Client: How does a nanobody grip a patch of helix and loop where greasy side chains lie among polar groups that are costly to pull out of water? My target is an acyl dehydratase from Actinomycetes.

Its sequence is: MTLDTQTYAVTRADLVAYAEASGDHNPIHQDEDVARSVGLPGVIAHGMYTMALAARAVATWFPGAEVVSLGCKFTSPVVVPAEGAVDVVVAGEVKSSEDGLTTVALTVTSAGQKVLGMPKAVVRADG

My starting nanobody is: QVQLQESGGGLVQPGGSLRLSCAASGTGSLSFFMGWYRQAPGKERELVASIITYGNTIYAESVEGRFTISRDNVKNTLYLQMNSLKPEDTAMYYCRDILLDSWGQGTQVTVSS

Modelled complex:
Amino acid sequence: MTLDTQTYAVTRADLVAYAEASGDHNPIHQDEDVARSVGLPGVIAHGMYTMALAARAVATWFPGAEVVSLGCKFTSPVVVPAEGAVDVVVAGEVKSSEDGLTTVALTVTSAGQKVLGMPKAVVRADG
Amino acid sequence: QVQLQESGGGLVQPGGSLRLSCAASGTGSLSFFMGWYRQAPGKERELVASIITYGNTIYAESVEGRFTISRDNVKNTLYLQMNSLKPEDTAMYYCRDILLDSWGQGTQVTVSS
């Protein structure tokens, strides 16, 4: 069962706010010169911010459900431009639903590239 | 959730070689953006080399041409091949997942006659 694709616009201001909330002030998420000096193409989103967007998509599809697990590999950066936004696109497919647990295979992309490897969520409907 | 464990450090003579390894364990894996850092006594921790998955690498000027960073995504392991070692390479070497800001415990490299 294919779920409605979720699209999230991500800006540099979003990353500043996330840094304050999470305490992750690594300068690769705010400072273009630092990011480039360590080999990145520019400022990138926090890996955990991208996972949080995936979790938000799951919560949108399954309101009131408990997210039992959400796992992935971090495979490519979400590059966030100095002005405007980049999209993070979260697609989902229900793979199984048994014993009150639903398994969702996710696909998370930005700028046409998968940014999470084999992302998967398990939710409990009456949890 | 990523725990990083370095190995392969030791005592070596000038001109020698060592290969450092960094294994990820637990429920996590290495992210796309990994690096080796080092800290010599009395100095600040510095980047030695970094790698983005599929071969984008950066090296500190002091090690370029002598050190090679690589990764094996199947074994979930990061490597640093260190050749032509010099006394000034003596330091504690740390593996870091730069995306997740996770550090290993470090492995000592000592280059001495």
């Amino acid at each position: 069962m294919t779920l409605d694709t979720q699209t999230y616009a991500v800006t540099r201001a979003d990353l500043v706010a996330y840094a304050e909330a999470s305490g992750d002030h690594n300068p690769i998420h705010q400072d273009e010169d630092v990011a480039r000096s360590v080999g990145l193409p520019g400022v990138i989103a926090h890996g955990m911010y991208t996972m949080a967007l995936a979790a938000r998509a799951v919560a949108t599809w399954f309101p009131g459900a408990e997210v039992v697990s959400l796992g992935c590999k971090f495979t490519s950066p979400v590059v966030v431009p100095a002005e405007g936004a980049v999209d993070v696109v979260v697609a989902g497919e229900v793979k199984s639903s048994e014993d009150g647990l639903t398994t969702v295979a996710l696909t998370v992309t930005s700028a046409g590239q998968k940014v999470l490897g084999m992302p998967k969520a398990v939710v409990r409907a009456d949890g | 959730q990523v725990q990083l464990q370095e190995s392969g450090g030791g005592l070596v003579q000038p001109g020698g070689s060592l290969r450092l390894s960094c294994a990820a364990s637990g429920t996590g894996s290495l992210s796309f953006f990994m690096g080796w850092y080092r800290q010599a006594p009395g100095k600040e921790r510095e980047l030695v080399a970094s790698i983005i998955t599929y071969g984008n690498t950066i090296y500190a000027e002091s090690v370029e041409g002598r050190f090679t960073i690589s990764r094996d995504n199947v074994k979930n392991t990061l490597y640093l091949q260190m050749n032509s070692l010099k006394p000034e390479d003596t330091a504690m070497y740390y593996c870091r997942d730069i995306l997740l800001d996770s550090w290993g415990q470090g492995t000592q490299v000592t280059v001495s006659s």

Consultant: It has to cover the greasy parts while leaving the polar ones a partner or access to water. Every structure and binding effect discussed here comes from computation rather than measurement. Numbering runs sequentially along each chain, with no antibody scheme. Each mutant is built on the best design so far, the reference, and compared with it. The first reference is your starting design, which has no reliably predicted pose.

Client: What does Phe33Tyr + Leu99Arg do for the nanobody?

Consultant: It scores below the reference and is dropped. The edits add a hydroxyl in CDR1 and a positive charge in CDR3, but neither design has a dependable pose, so contacts cannot explain the difference.

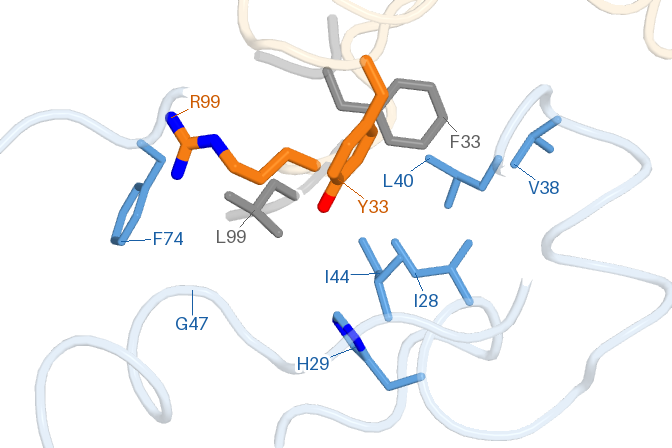
Phe33Tyr + Leu99Arg, with old side chains gray, new ones orange, and target residues including Val38, Leu40 and Phe74 blue. Here and below, any dashes link polar atoms that lie close in one sampled model; the text follows the consensus of the predictions, so the two can differ.

Client: And Ile52Leu + Ile58Lys, both in CDR2?

Consultant: This mutant comes out far ahead in the prediction and becomes the reference. A definite pose appears, with Lys58 lying against the target's Ser37, Val38 and Gly39, and Leu52 grazing its Gly39 and Leu40. Lysine may suit this helix end because its long stem can pack while its charge stays in water, though this pair alone cannot assign the credit.

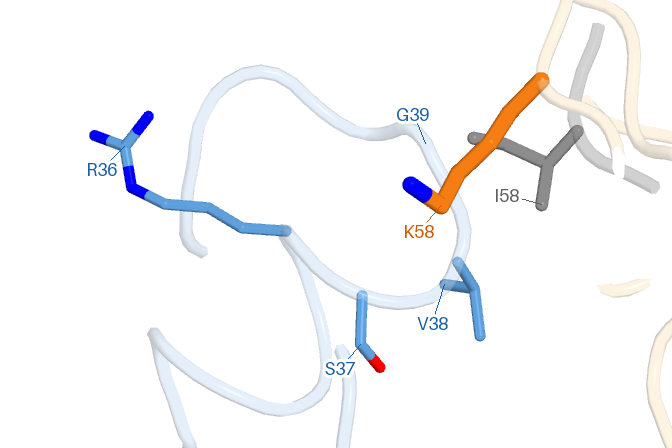
Ile58Lys beside target Arg36, Ser37, Val38 and Gly39.

Client: How about Thr53His + Leu99Asp?

Consultant: It falls far behind in the prediction. In the reference, Thr53 of CDR2 brushes target Thr75, and Leu99 rests on target Gly47 and Phe74. The mutant cannot be placed with confidence. Burying a carboxylate on that nonpolar surface is a plausible cause, but the larger histidine may contribute.

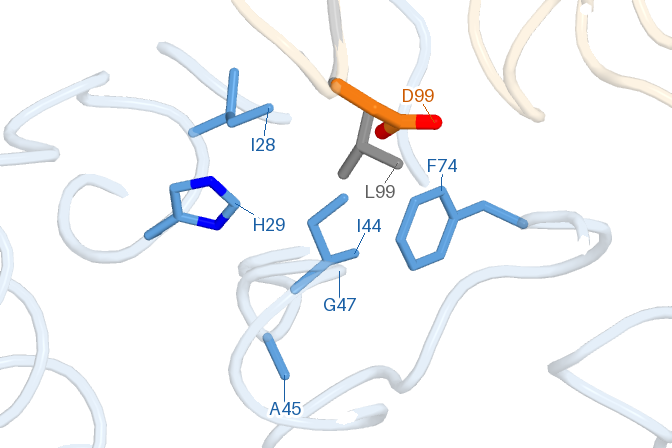
Leu99Asp laid onto the earlier design's pose, near target Ile44, Gly47 and Phe74.

Client: What happens with Asp101Asn in CDR3?

Consultant: It scores about level, so the reference stays. A light touch on target Asn26 gives way to one on target Asp24, and the binder's Phe33 gains packing against target Ile28. The charge at this marginal position seems to matter little.

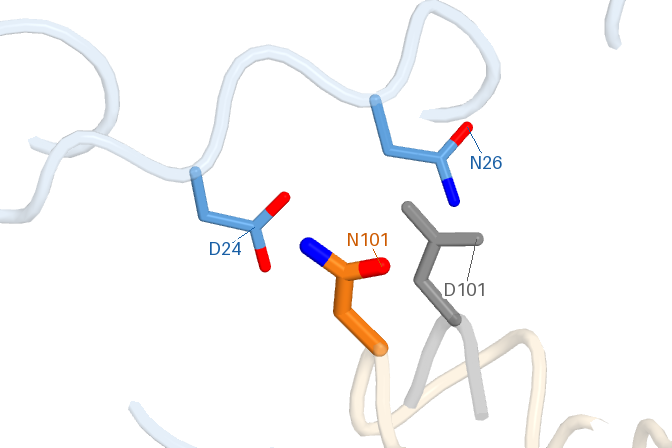
Asp101Asn with target Asp24 and Asn26.

Client: And Tyr54Asp in CDR2?

Consultant: That scores above the reference and is carried forward. Tyr54 only skims the target's Thr75 and Ser76, and Asp54 makes no lasting contact, so no new interaction explains the gain. Perhaps a small, water-loving residue suits this edge better than an underused ring.

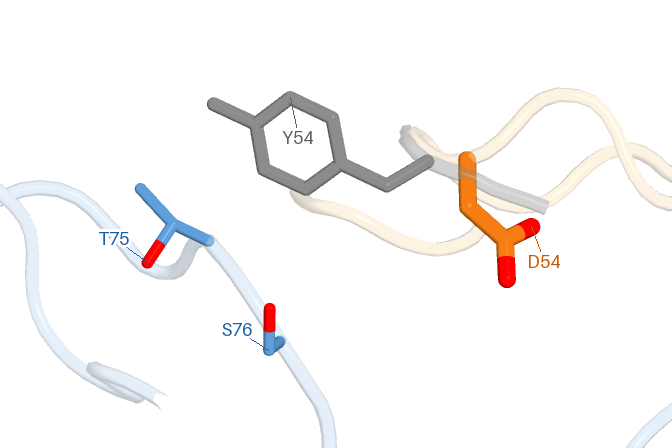
Tyr54Asp near target Thr75 and Ser76.

Client: What about Leu100Trp in CDR3?

Consultant: It scores far below, and leucine stays. Leu100 sits against target Phe74, while tryptophan reaches the target's Gly47 and Met48 as well. Touching more residues need not mean fitting better: the bulky indole may strain the loop or crowd the binder's Leu99, which already covers Gly47.

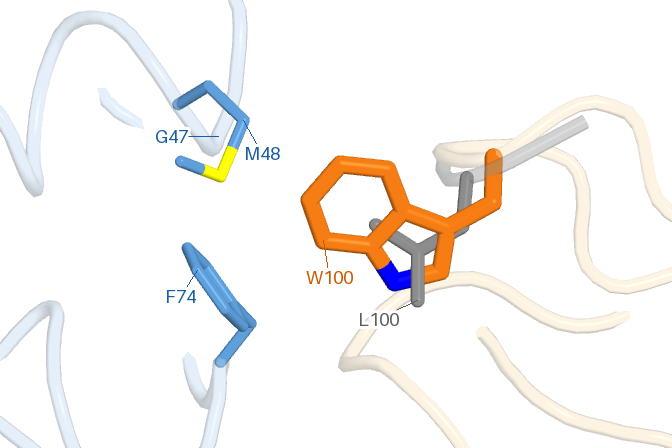
Leu100Trp with target Gly47, Met48 and Phe74.

Client: How does Phe33Trp + Asp101Arg fare?

Consultant: The prediction puts it far behind. The reference's Phe33 covers target Val38, Gly39 and Leu40, and its Asp101 just reaches target Asn26. With both enlarged, the pose becomes uncertain. Tryptophan may be too big for that surface, but the charge reversal could also be responsible.

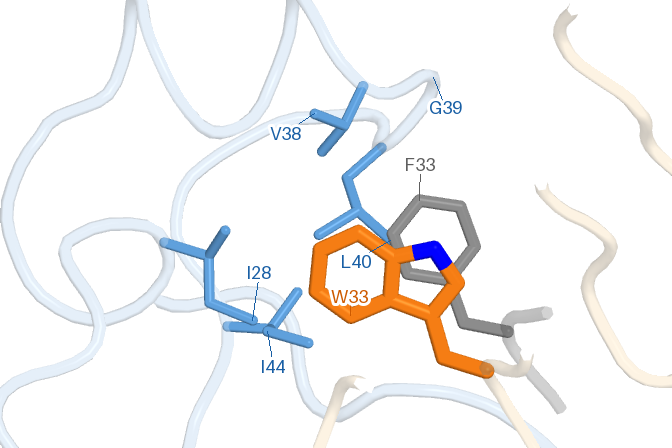
Phe33Trp among target Ile28, Val38, Gly39, Leu40 and Ile44.

Client: And Leu52Tyr + Leu99Val?

Consultant: This pair scores far below the reference. Leu52's light contact with target Gly39 and Leu40 and Leu99's packing on target Gly47 and Phe74 give way to no trustworthy pose. Valine may be too short to fill leucine's place, or tyrosine too large for its own.

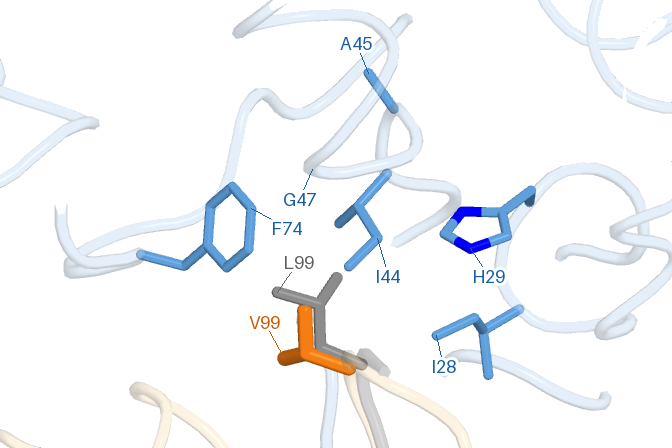
Leu99Val near target His29, Ile44, Gly47 and Phe74.

Client: What does Phe32Trp do in CDR1?

Consultant: It comes out far behind in the prediction. Phe32 nestles among the target's Ile44, Phe74, Thr75, Ser76 and Pro77, and its backbone hydrogen-bonds to that of Phe74. This edit alone leaves the nanobody without a convincing pose, which suggests that the niche cannot take a fused double ring.

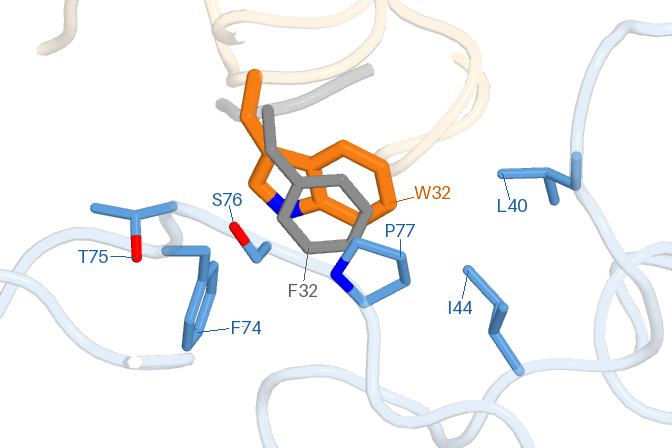
Phe32Trp with target Ile44 and Phe74 through Pro77.

Client: How about Ser31Ala + Leu100Phe?

Consultant: It scores far below and is set aside. In the reference both positions meet target Phe74, Ser31 lightly from CDR1 and Leu100 more fully. The mutant has no settled pose. Trouble with an aromatic ring at 100 would agree with the tryptophan result there, although the lost serine hydroxyl may matter too.

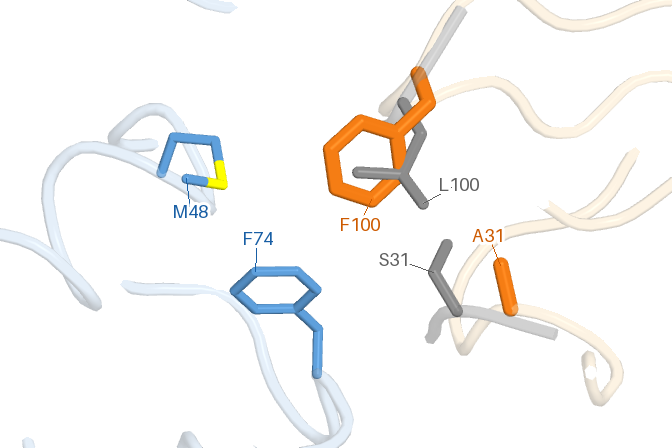
Ser31Ala + Leu100Phe beside target Met48 and Phe74.

Client: And Ser29Ala + Phe32Tyr, both in CDR1?

Consultant: The prediction is about even, and neither edit is kept. Ala29 leans on target Lys73, which serine only grazes. Tyr32 retains phenylalanine's packing partners and the backbone hydrogen bond, so the niche appears to accept a single ring even with a hydroxyl added.

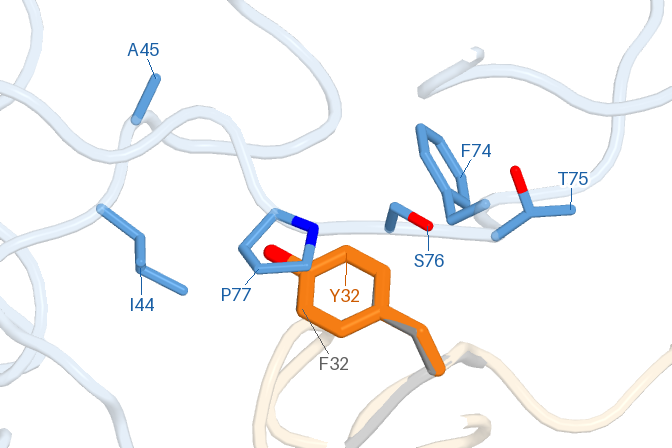
Phe32Tyr with target Ile44, Ala45 and Phe74 through Pro77.

Client: What about Leu99Phe?

Consultant: It roughly ties with the reference, which keeps Leu99. Phenylalanine holds on to target Gly47 and Phe74 and adds His29, Ile44 and His46. There seems to be room for a larger hydrophobic group here, but filling it brings no clear predicted benefit.

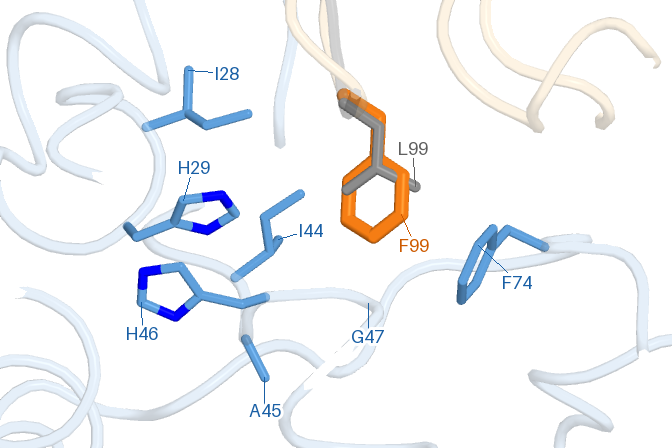
Leu99Phe among target His29, Ile44, His46, Gly47 and Phe74.

Client: What comes of Asn56Ser in CDR2?

Consultant: It comes out ahead in the prediction, and Ser56 joins the reference. Neither asparagine nor serine holds a steady contact with the target, so the contacts leave this gain unexplained.

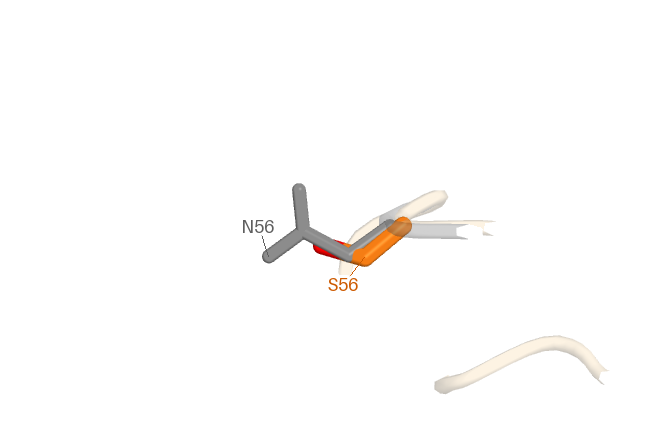
Asn56Ser, with no target residue close enough to draw.

Client: And Ser29Asp?

Consultant: It scores much the same and is not adopted. Where serine brushes target Lys73, aspartate packs against it and forms a salt bridge. Such pairs often earn little on a surface, where both charges must give up some water, and that may apply here.

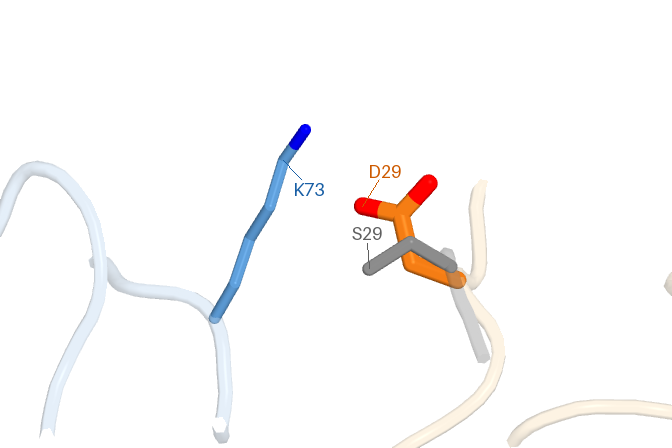
Ser29Asp beside target Lys73.

Client: What about Ser29Asp + Phe33Leu?

Consultant: This mutant scores above the reference, and both edits are carried forward. Asp29 lies against target Lys73, now without the salt bridge. Phe33 covers target Val38 and Leu40, whereas Leu33 keeps only Leu40. Val38 also loses the binder's Lys58 but gains its Ile98. Since Ser29Asp alone changes little, Phe33Leu probably makes the difference, at least alongside Asp29, perhaps by letting CDR3 settle closer.

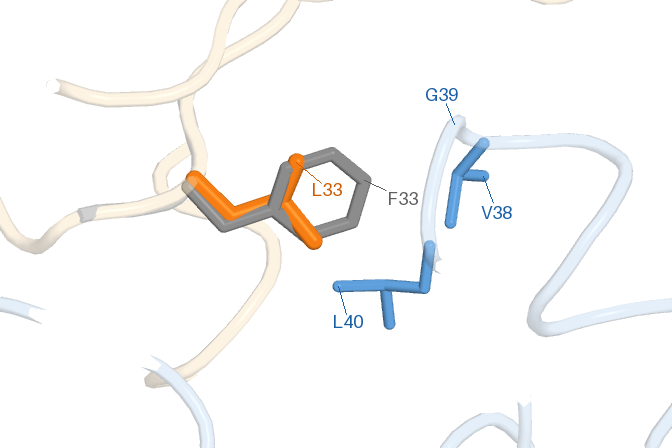
Phe33Leu with target Val38, Gly39 and Leu40.

Client: And Leu52Ile?

Consultant: The prediction hardly moves, so Leu52 stays. Isoleucine rests on target Leu40, where leucine skims Gly39 and Leu40. Because restoring the starting residue costs so little, Ile58Lys probably drove the early gain, though the surrounding design has since changed.

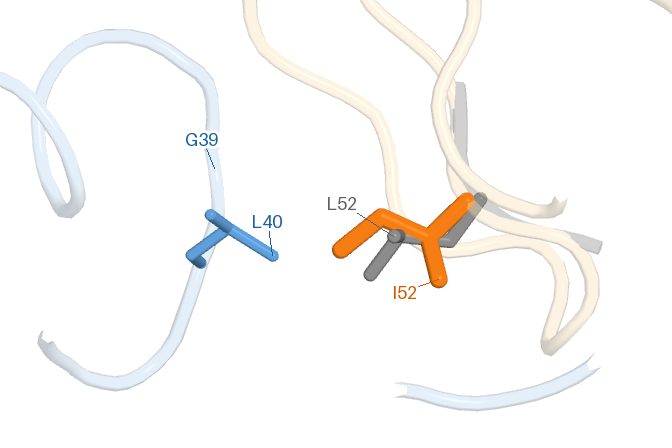
Leu52Ile near target Gly39 and Leu40.

Client: Which design is best overall?

Consultant: The one carrying Ser29Asp + Phe33Leu + Ile52Leu + Tyr54Asp + Asn56Ser + Ile58Lys. It scores far above the start and has a confidently predicted interface.

Its sequence is: QVQLQESGGGLVQPGGSLRLSCAASGTGDLSFLMGWYRQAPGKERELVASILTDGSTKYAESVEGRFTISRDNVKNTLYLQMNSLKPEDTAMYYCRDILLDSWGQGTQVTVSS

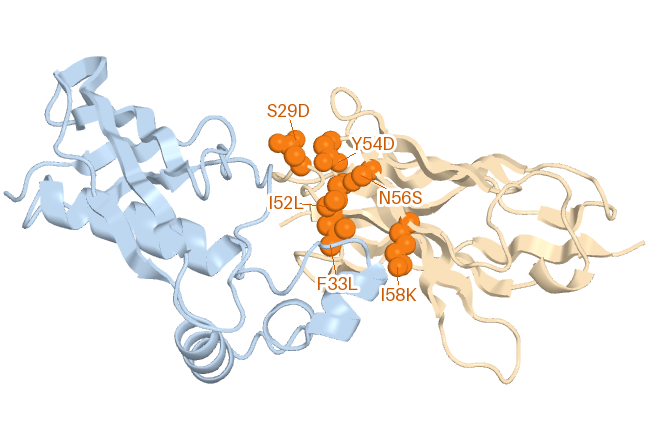
The whole final complex, with the target pale blue, the binder pale orange, and side chains that differ from the start as orange spheres.

Client: So what does this target want from a binder?

Consultant: The predictions favor closely sized hydrophobic groups around target Phe74. Binder position 32 suits a single aromatic ring, phenylalanine or apparently tyrosine, with its backbone bonded to that of Phe74. Position 99 takes leucine or phenylalanine, and 100 does best with leucine among the residues tried.

Around target Ser37 to Leu40, they favor leucine at binder position 33 and lysine at 58. The binder's framework Leu47 and CDR3 Ile98 cover target Val38, while its Ser50, Thr53 and Ile98 hydrogen-bond to target Val38, Thr75 and Asn26 respectively, though no mutant tests those roles alone. Aspartate at 54 and serine at 56 are favored without steady contact, and a salt bridge from 29 adds little by itself.

The clearest things to avoid are tryptophan at 32 or 100. Larger rings at 33 and charged or shorter residues at 99 are also suspect, though only from paired edits. Across this site, predicted binding appears to depend more on how well a side chain fits than on how much it touches.